# Minibinder swaps against a DUF1573 domain-containing protein

The surface covered by this binder was mainly a patch of loops on the target, a DUF1573 domain-containing protein from Bacteroidota. The binder was a 65-residue miniprotein with two helices. Nothing here was measured experimentally: all structures and binding outcomes were computed.

Target sequence: MKRIVIAAILMMGLFTLQAQDKATDNQEAAKKNGPEIKFKTTSHDYGEIYLHGDGTYKFEFTNEGNEPLILSKPRSSCGCTVPSWPKEPILPGESSEIKVTYNTHKAGSFNKSVTVYSNSKTVILRIKGKVIPKPEEALPEKPTSMGSAPLNDKK

Starting binder: NNNGSHEEDEAMNRILDMIWDILVRIYMFLWKRRQKSSSSRMRRFLRRLMDIVQEMRKIVADMKV

A model of the two together, with the target as the first chain:
Amino acid sequence: MKRIVIAAILMMGLFTLQAQDKATDNQEAAKKNGPEIKFKTTSHDYGEIYLHGDGTYKFEFTNEGNEPLILSKPRSSCGCTVPSWPKEPILPGESSEIKVTYNTHKAGSFNKSVTVYSNSKTVILRIKGKVIPKPEEALPEKPTSMGSAPLNDKK
Amino acid sequence: NNNGSHEEDEAMNRILDMIWDILVRIYMFLWKRRQKSSSSRMRRFLRRLMDIVQEMRKIVADMKV
């Protein structure tokens, strides 16, 4: 069933694609015509963050073109995810965001990337930082605590 | 010895990527036609077609992974 539906969509798309070539071929100012994805930043450094801390960052972008911007599913490096990305077209002048989350369950430095695909240019987003143990766990060699671990104390 | 399932998944994803690209081109064509149309009837018709294409794109997205 699904394979037959996909084949029908493919055949319809090929027909429309050829007809489209005749009707809309105006490319003298191609860079101004079409979608244009523009991120405010393409790199984020978390600095130092604690184990189990929040590894989420939102990369904001705008469609600075004059046609709808349509994203495809982003690809991310191992250890990070893209839990939220807009599936609807982003109209000219509109802004949206891509949420990226790094897994902070393991200490250490990281440098990861997310590739954003669209009907505009491909953009590579980068996140980096270092996951460190909480200071309370790192400071006292004995269980002498100025503040207690909140609710998660298994010692 | 039998790695055919992994290779079939990769081939399926390539096909889905091709379909996705085609659907995007169709959506863009319909959008451009709708922007040029002054007829209320034509604009509604094109909007309906664009909605269908968006549903097809959602189906393709659900099949990828």

Initially, binder Trp20, Val24, Tyr27, Met28 and Trp31 in helix 1 lay against target Glu67, Pro68, Ile70, Ser72 and Pro89. Binder Gln54 and Lys58 in helix 2 met target Glu88, and other side chains touched the target's largely hydrophobic N-terminal stretch. Each step was compared with the reference, the best design up to that point.

## Step 1: K32R, R57M, V65W

For K32R, R57M and V65W, the predicted call was better. In helix 1, Lys32 had only grazed the target, whereas Arg32 formed salt bridges with target Asp21 and Glu67. Met57 in helix 2 settled on target Ile70, and the terminal Trp65 on target Ser72, Lys73 and Trp85, both replacing marginal contacts. The binder also shifted, and no single swap could be credited. This variant became the reference.

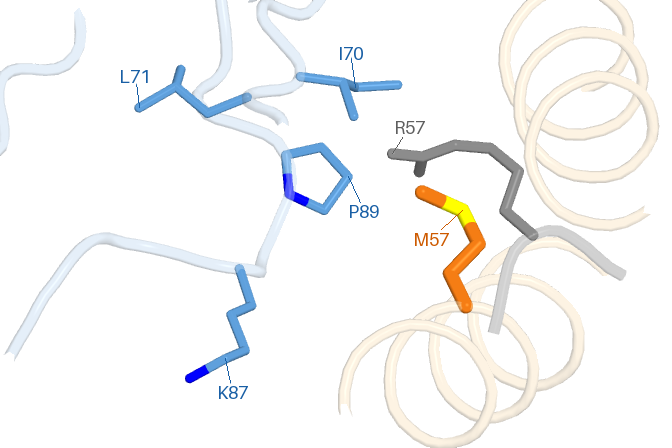
R57M beside target Ile70, Leu71, Lys87 and Pro89, with the old side chain in gray, the new one in orange and target residues in blue. Throughout, dashed lines are the polar contacts of just the one model drawn; the discussion ignores those that don't recur across predictions.

## Step 2: F29V, R32N, Q54T

With F29V, R32N and Q54T, the binder was predicted to bind less strongly. In helix 1, Val29 lost the contact Phe29 had made with target Leu17, and the short, neutral Asn32 gave up the arginine's salt bridges. Thr54 still rested on target Pro89, so the helix 1 losses seemed the likelier cause. The reference stayed.

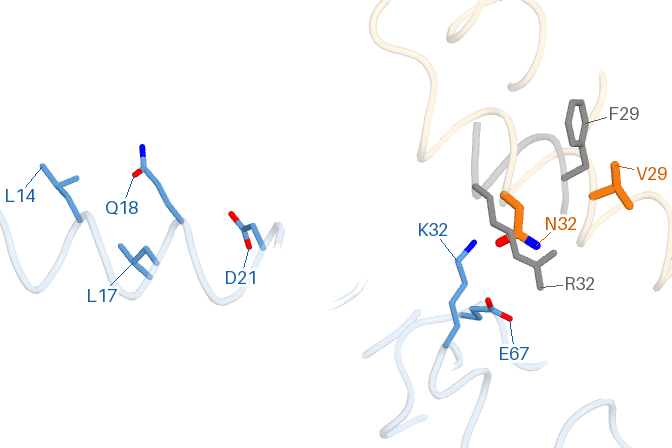
R32N and F29V with target Leu17, Asp21, Glu67 and nearby residues.

## Step 3: A61D

Relative to the reference, A61D was predicted to bind better. Ala61 in helix 2 had scarcely reached target Lys87. Asp61 lay against target Ser72 and Lys73, hydrogen bonding to the serine and to the lysine's backbone. The binder shifted, and its Gln54 and Lys58 regained their polar contacts with target Glu88. A carboxylate readily accepts hydrogen bonds from hydroxyls and backbone amides, which probably anchored this end of the helix. The swap was carried forward.

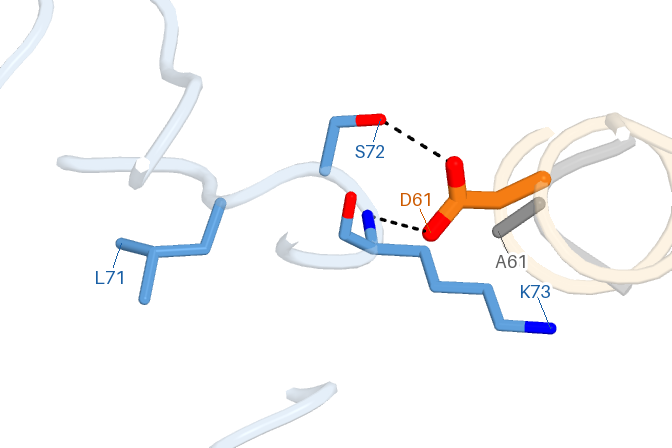
A61D near target Leu71, Ser72 and Lys73, with the old binder laid onto the new pose.

## Step 4: K64S

The K64S swap seemed to hurt predicted binding. Lys64, in the binder's C-terminal tail, had hydrogen bonded to target Ser72, while Ser64 made no lasting contact. Serine was presumably too short to span the gap, and Lys64 was retained.

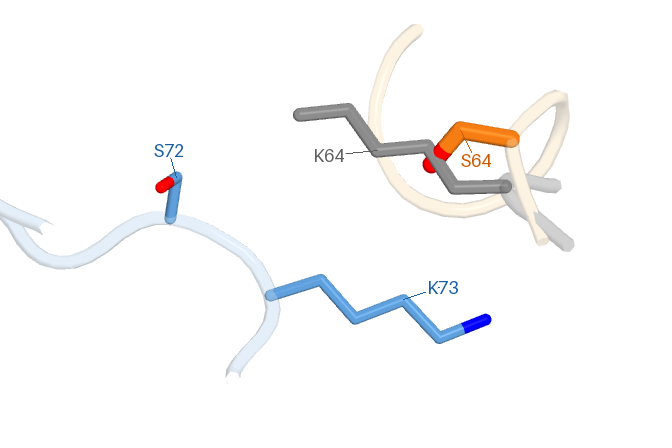
K64S beside target Ser72 and Lys73.

## Step 5: M28K, M57Q, W65E

The set M28K, M57Q and W65E fell far below the reference in the predictions. Binder Met28 had rested on target Glu67 and Pro68, Met57 had covered target Ile70, and the Trp65 backbone had bonded to target Arg75. The variant could not be placed reliably, leaving its contacts unknown. Making nonpolar packing residues polar may have been costly. The set was dropped.

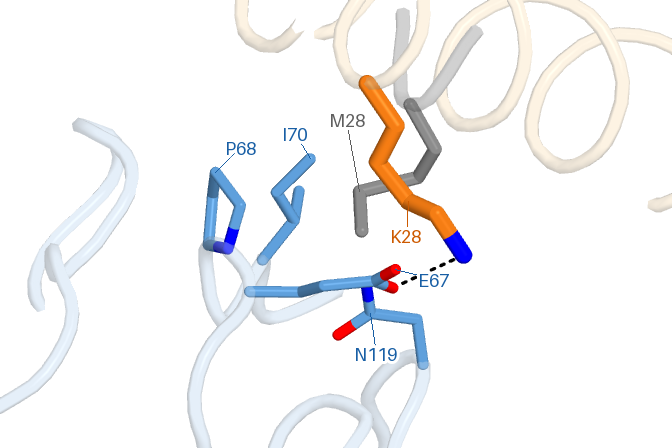
M28K with target Glu67, Pro68, Ile70 and Asn119.

## Step 6: Y27D, R32L, Q54D

For Y27D, R32L and Q54D, the computed call was far worse, with no dependable model of the complex. Binder Tyr27 had covered target Pro68, Ile70 and Pro89, Arg32 had paired with target Asp25 and Glu67, and Gln54 had bonded to target Glu88. The swaps removed an aromatic ring and a positive charge while adding acids near target glutamates, any of which could have contributed. None was kept.

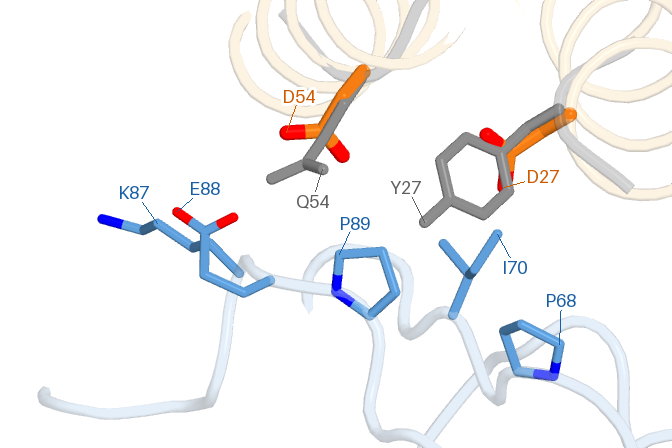
Y27D and Q54D laid onto the earlier design's pose, near target Pro68, Ile70, Lys87, Glu88 and Pro89.

## Step 7: R32E, D61E

Given R32E and D61E, the binder was expected to bind far less strongly, and its placement was uncertain. Glu32 reversed a charge that had paired with target Asp25 and Glu67, plausibly causing repulsion. Glu61 kept its charge but may have been too long for the aspartate's bonds to target Ser72 and Lys73. The effects could not be separated, and the reference stood.

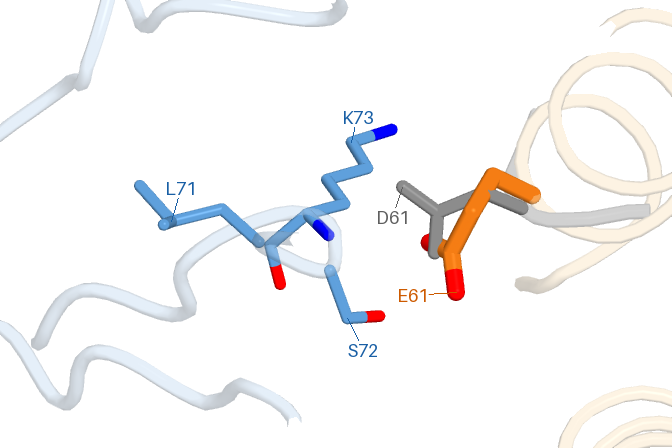
D61E laid onto the earlier design's pose, beside target Leu71, Ser72 and Lys73.

## Step 8: R34K

Compared with the reference, R34K was predicted to bind about the same. Neither arginine nor lysine at this helix 1 position held a contact with the target, and the charge was conserved. The binder shifted without evident benefit, so Arg34 stayed.

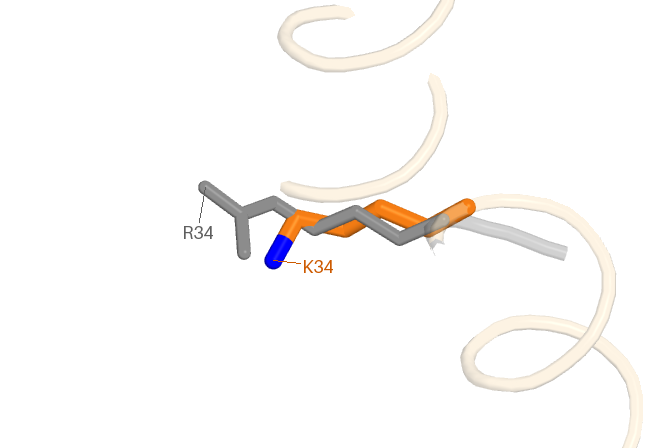
R34K, with no target residue close enough to be drawn.

## Step 9: Q54R

The Q54R swap seemed to do little to predicted binding. Arg54 kept the glutamine's packing against target Pro89 but lost its hydrogen bond to target Glu88, and no salt bridge replaced it. That bond therefore appeared dispensable. The reference was unchanged.

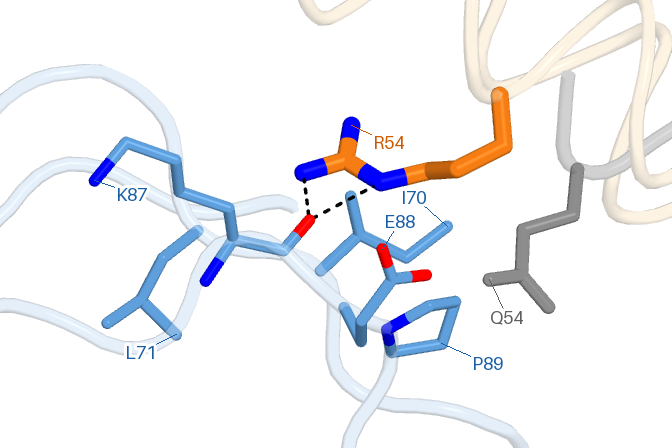
Q54R with target Ile70, Leu71, Lys87, Glu88 and Pro89.

## Step 10: M28S, K64Y

The pair M28S and K64Y was predicted to underperform the reference by a wide margin. Ser28 only brushed target Glu67 and Pro68, where methionine had packed, and Tyr64 lost the lysine's bond to target Ser72. The binder moved, and its Asp61 let go of the target Lys73 backbone. New contacts from binder Trp20 and Trp31 apparently did not compensate, and the pair was discarded.

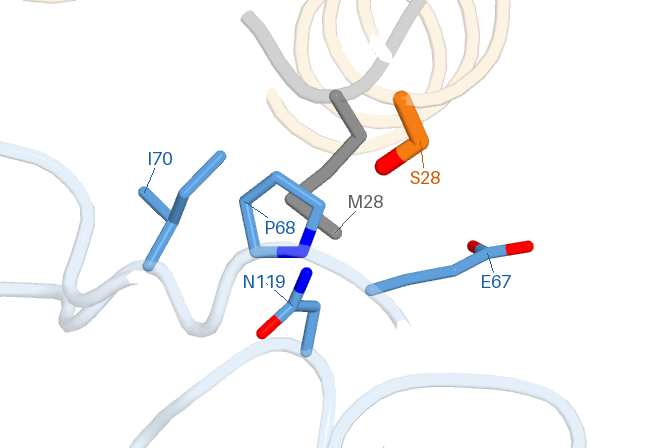
M28S beside target Glu67, Pro68, Ile70 and Asn119.

## Step 11: W20Q, W31K, D61W

For W20Q, W31K and D61W, the predicted call was far worse. Binder Trp20 had spread over target Ile70, Leu71, Ser72 and Ser118, and binder Trp31 over target Glu67 and Pro68. No trustworthy arrangement emerged for the variant. Losing these broad rings could have explained that, as could replacing the hydrogen-bonding Asp61 with a bulky indole. The reference remained.

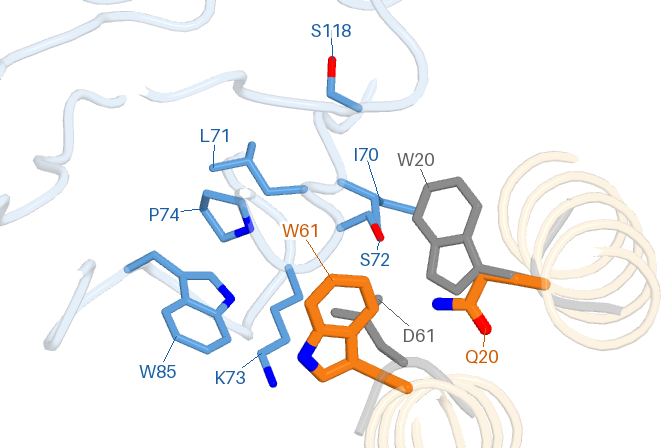
D61W and W20Q laid onto the earlier design's pose, near target Ile70, Ser72, Lys73, Trp85 and Ser118.

## Step 12: Q54T, M57R

With Q54T and M57R, the binder was predicted to bind more strongly. Arg57, the starting residue, now lay on target Ile70 as methionine had and also hydrogen bonded to the target Lys87 backbone. Thr54 gave up the bond to target Glu88 and only skimmed target Pro89. A shift brought binder Leu23 and Met56 onto target Ile9, though it also put binder Glu55 near the like-charged target Glu88. Arginine's combination of an aliphatic stem and a polar tip may have helped, but was not tested alone. Both swaps entered the reference.

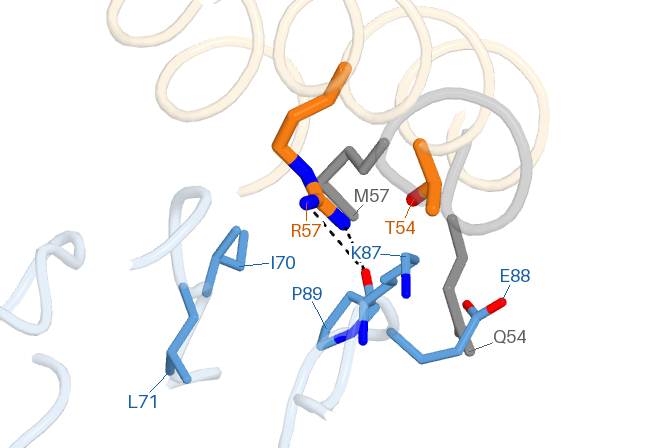
M57R and Q54T with target Ile70, Leu71, Lys87, Glu88 and Pro89.

## Step 13: I19Y, W65V

Relative to the reference, I19Y with W65V was expected to bind better. Ile19 in helix 1 had touched target Ile6, Ile9 and Leu10, and the Trp65 backbone had bonded to target Arg75. Neither Tyr19 nor the restored Val65 engaged the target consistently, so the contacts did not explain the gain. Both were carried forward.

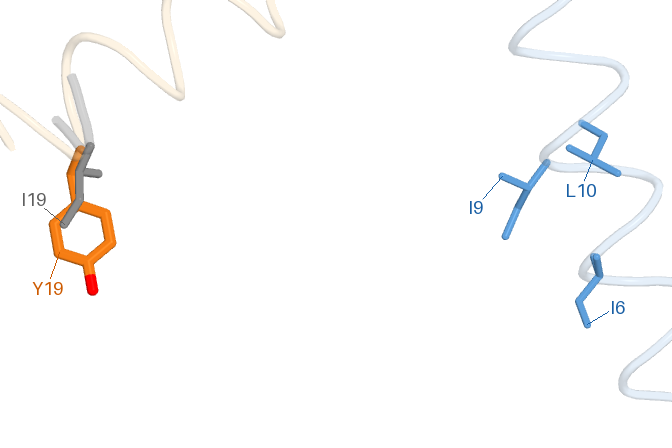
I19Y near target Ile6, Ile9 and Leu10.

## Step 14: Y27R, R57F, K58A

The Y27R, R57F and K58A change seemed to hurt predicted binding severely, and no reliable binding mode was found. Arg27 put a charge where tyrosine had covered nonpolar target Pro68, Ile70 and Pro89. The Phe57 side chain could not hydrogen bond to target Lys87, and Ala58 could not keep the lysine's salt bridge to target Glu88. Any of these may have mattered, and none was adopted.

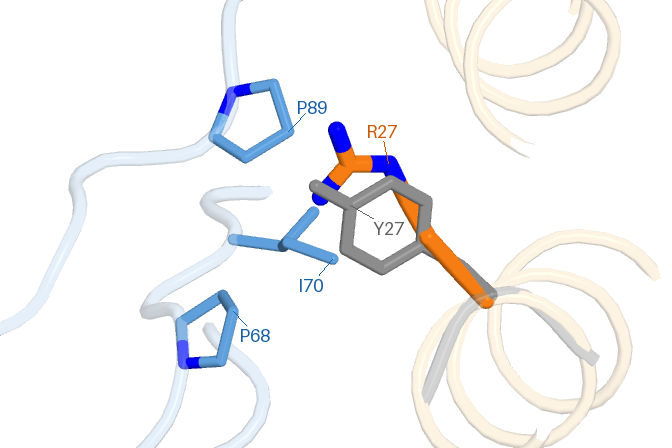
Y27R laid onto the earlier design's pose, beside target Pro68, Ile70 and Pro89.

## Step 15: M28F, D61N, K64Q

The set M28F, D61N and K64Q had a computed standing far below the reference. Phe28 preserved the packing against target Glu67 and Pro68. Asn61 still touched target Trp85, but neither it nor Gln64 kept the hydrogen bonds that Asp61 and Lys64 had made with target Ser72 and Lys73. This suggested that the site needed particular charges and shapes beyond mere polarity. The reference held.

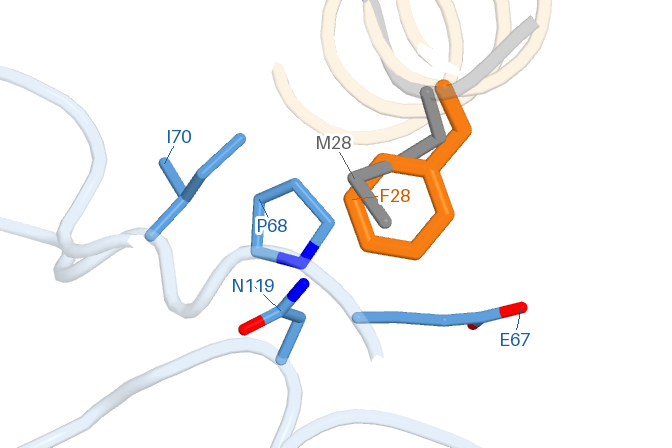
M28F near target Glu67, Pro68, Ile70 and Asn119, with the old binder laid onto the new pose.

## Step 16: R32Q, K64Y

For R32Q and K64Y, the modelled call was worse. Gln32 reduced the salt bridge with target Glu67 to a hydrogen bond. Tyr64 lost the lysine's bonds to target Ser72 and Lys73, and the unchanged binder Asp61 lost its own, hinting that the tyrosine disturbed its neighbours. Neither swap was kept.

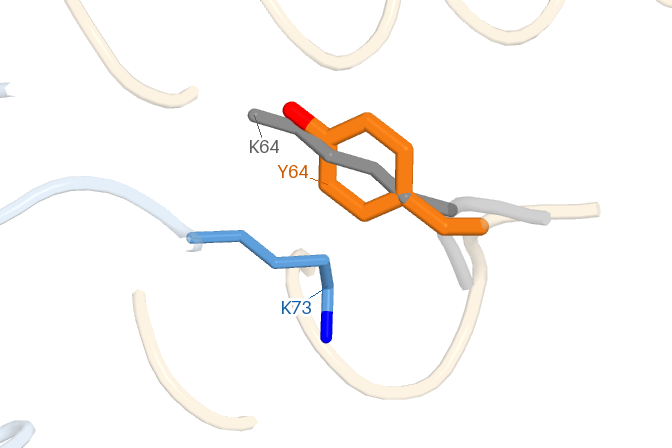
K64Y beside target Lys73, with the old binder laid onto the new pose.

## Step 17: V24W, Y27W

With V24W and Y27W, the binder was predicted to bind far less strongly. Val24 had fitted against target Ile70 and Asn119. Trp24 instead took over the target Pro68, Ile70 and Pro89 patch previously under Tyr27, while Trp27 reached only the prolines. The binder shifted, pulling its Trp20 off target Ser118 and Asn119 and its Trp31 off target Glu67. The added bulk probably crowded this helix face, and the reference was kept.

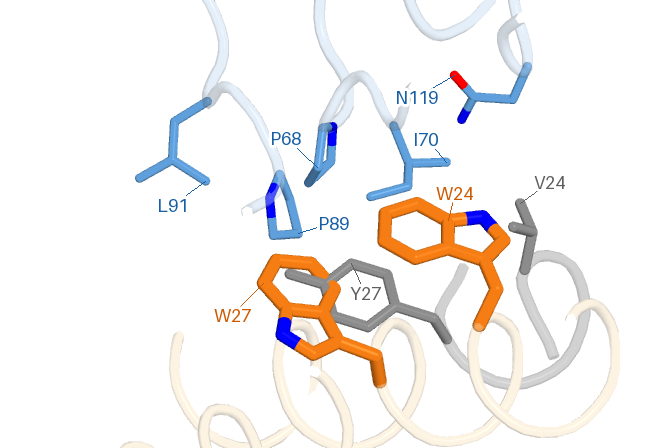
V24W and Y27W with target Pro68, Ile70, Pro89, Leu91 and Asn119.

## The final design and the target's preferences

The best design came from step 13 and was predicted to bind far better than the start, from which it differed by I19Y, K32R, Q54T and A61D.

Final binder: NNNGSHEEDEAMNRILDMYWDILVRIYMFLWRRRQKSSSSRMRRFLRRLMDIVTEMRKIVDDMKV

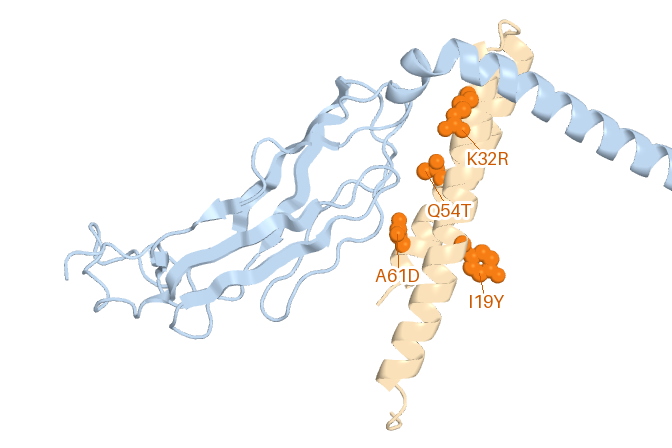
The whole final complex, with the target in pale blue, the binder in pale orange and side chains that differ from the start as orange spheres.

The predictions favored a largely nonpolar helix 1 face over target Pro68, Ile70 and Pro89 and their neighbours: aromatic Trp20, Tyr27 and Trp31, a compact Val24 and a flexible Met28. Around it they favored long, positive side chains, with binder Arg32 meeting target Glu67, Lys58 meeting target Glu88 and Arg57 reaching the target Lys87 backbone. The clearest evidence, from single swaps, supported binder Asp61 and Lys64 hydrogen bonding to the target loop at Ser72 and Lys73.

Binder positions 34 and 54 tolerated some change, and contacts from positions 19 and 65 appeared dispensable. The predictions disfavored variants with charged or small polar residues on the nonpolar face, extra bulk at 24 and 27 together, no positive charge at 32, or replacements for Asp61 or Lys64, although most of those swaps were tested only in combination.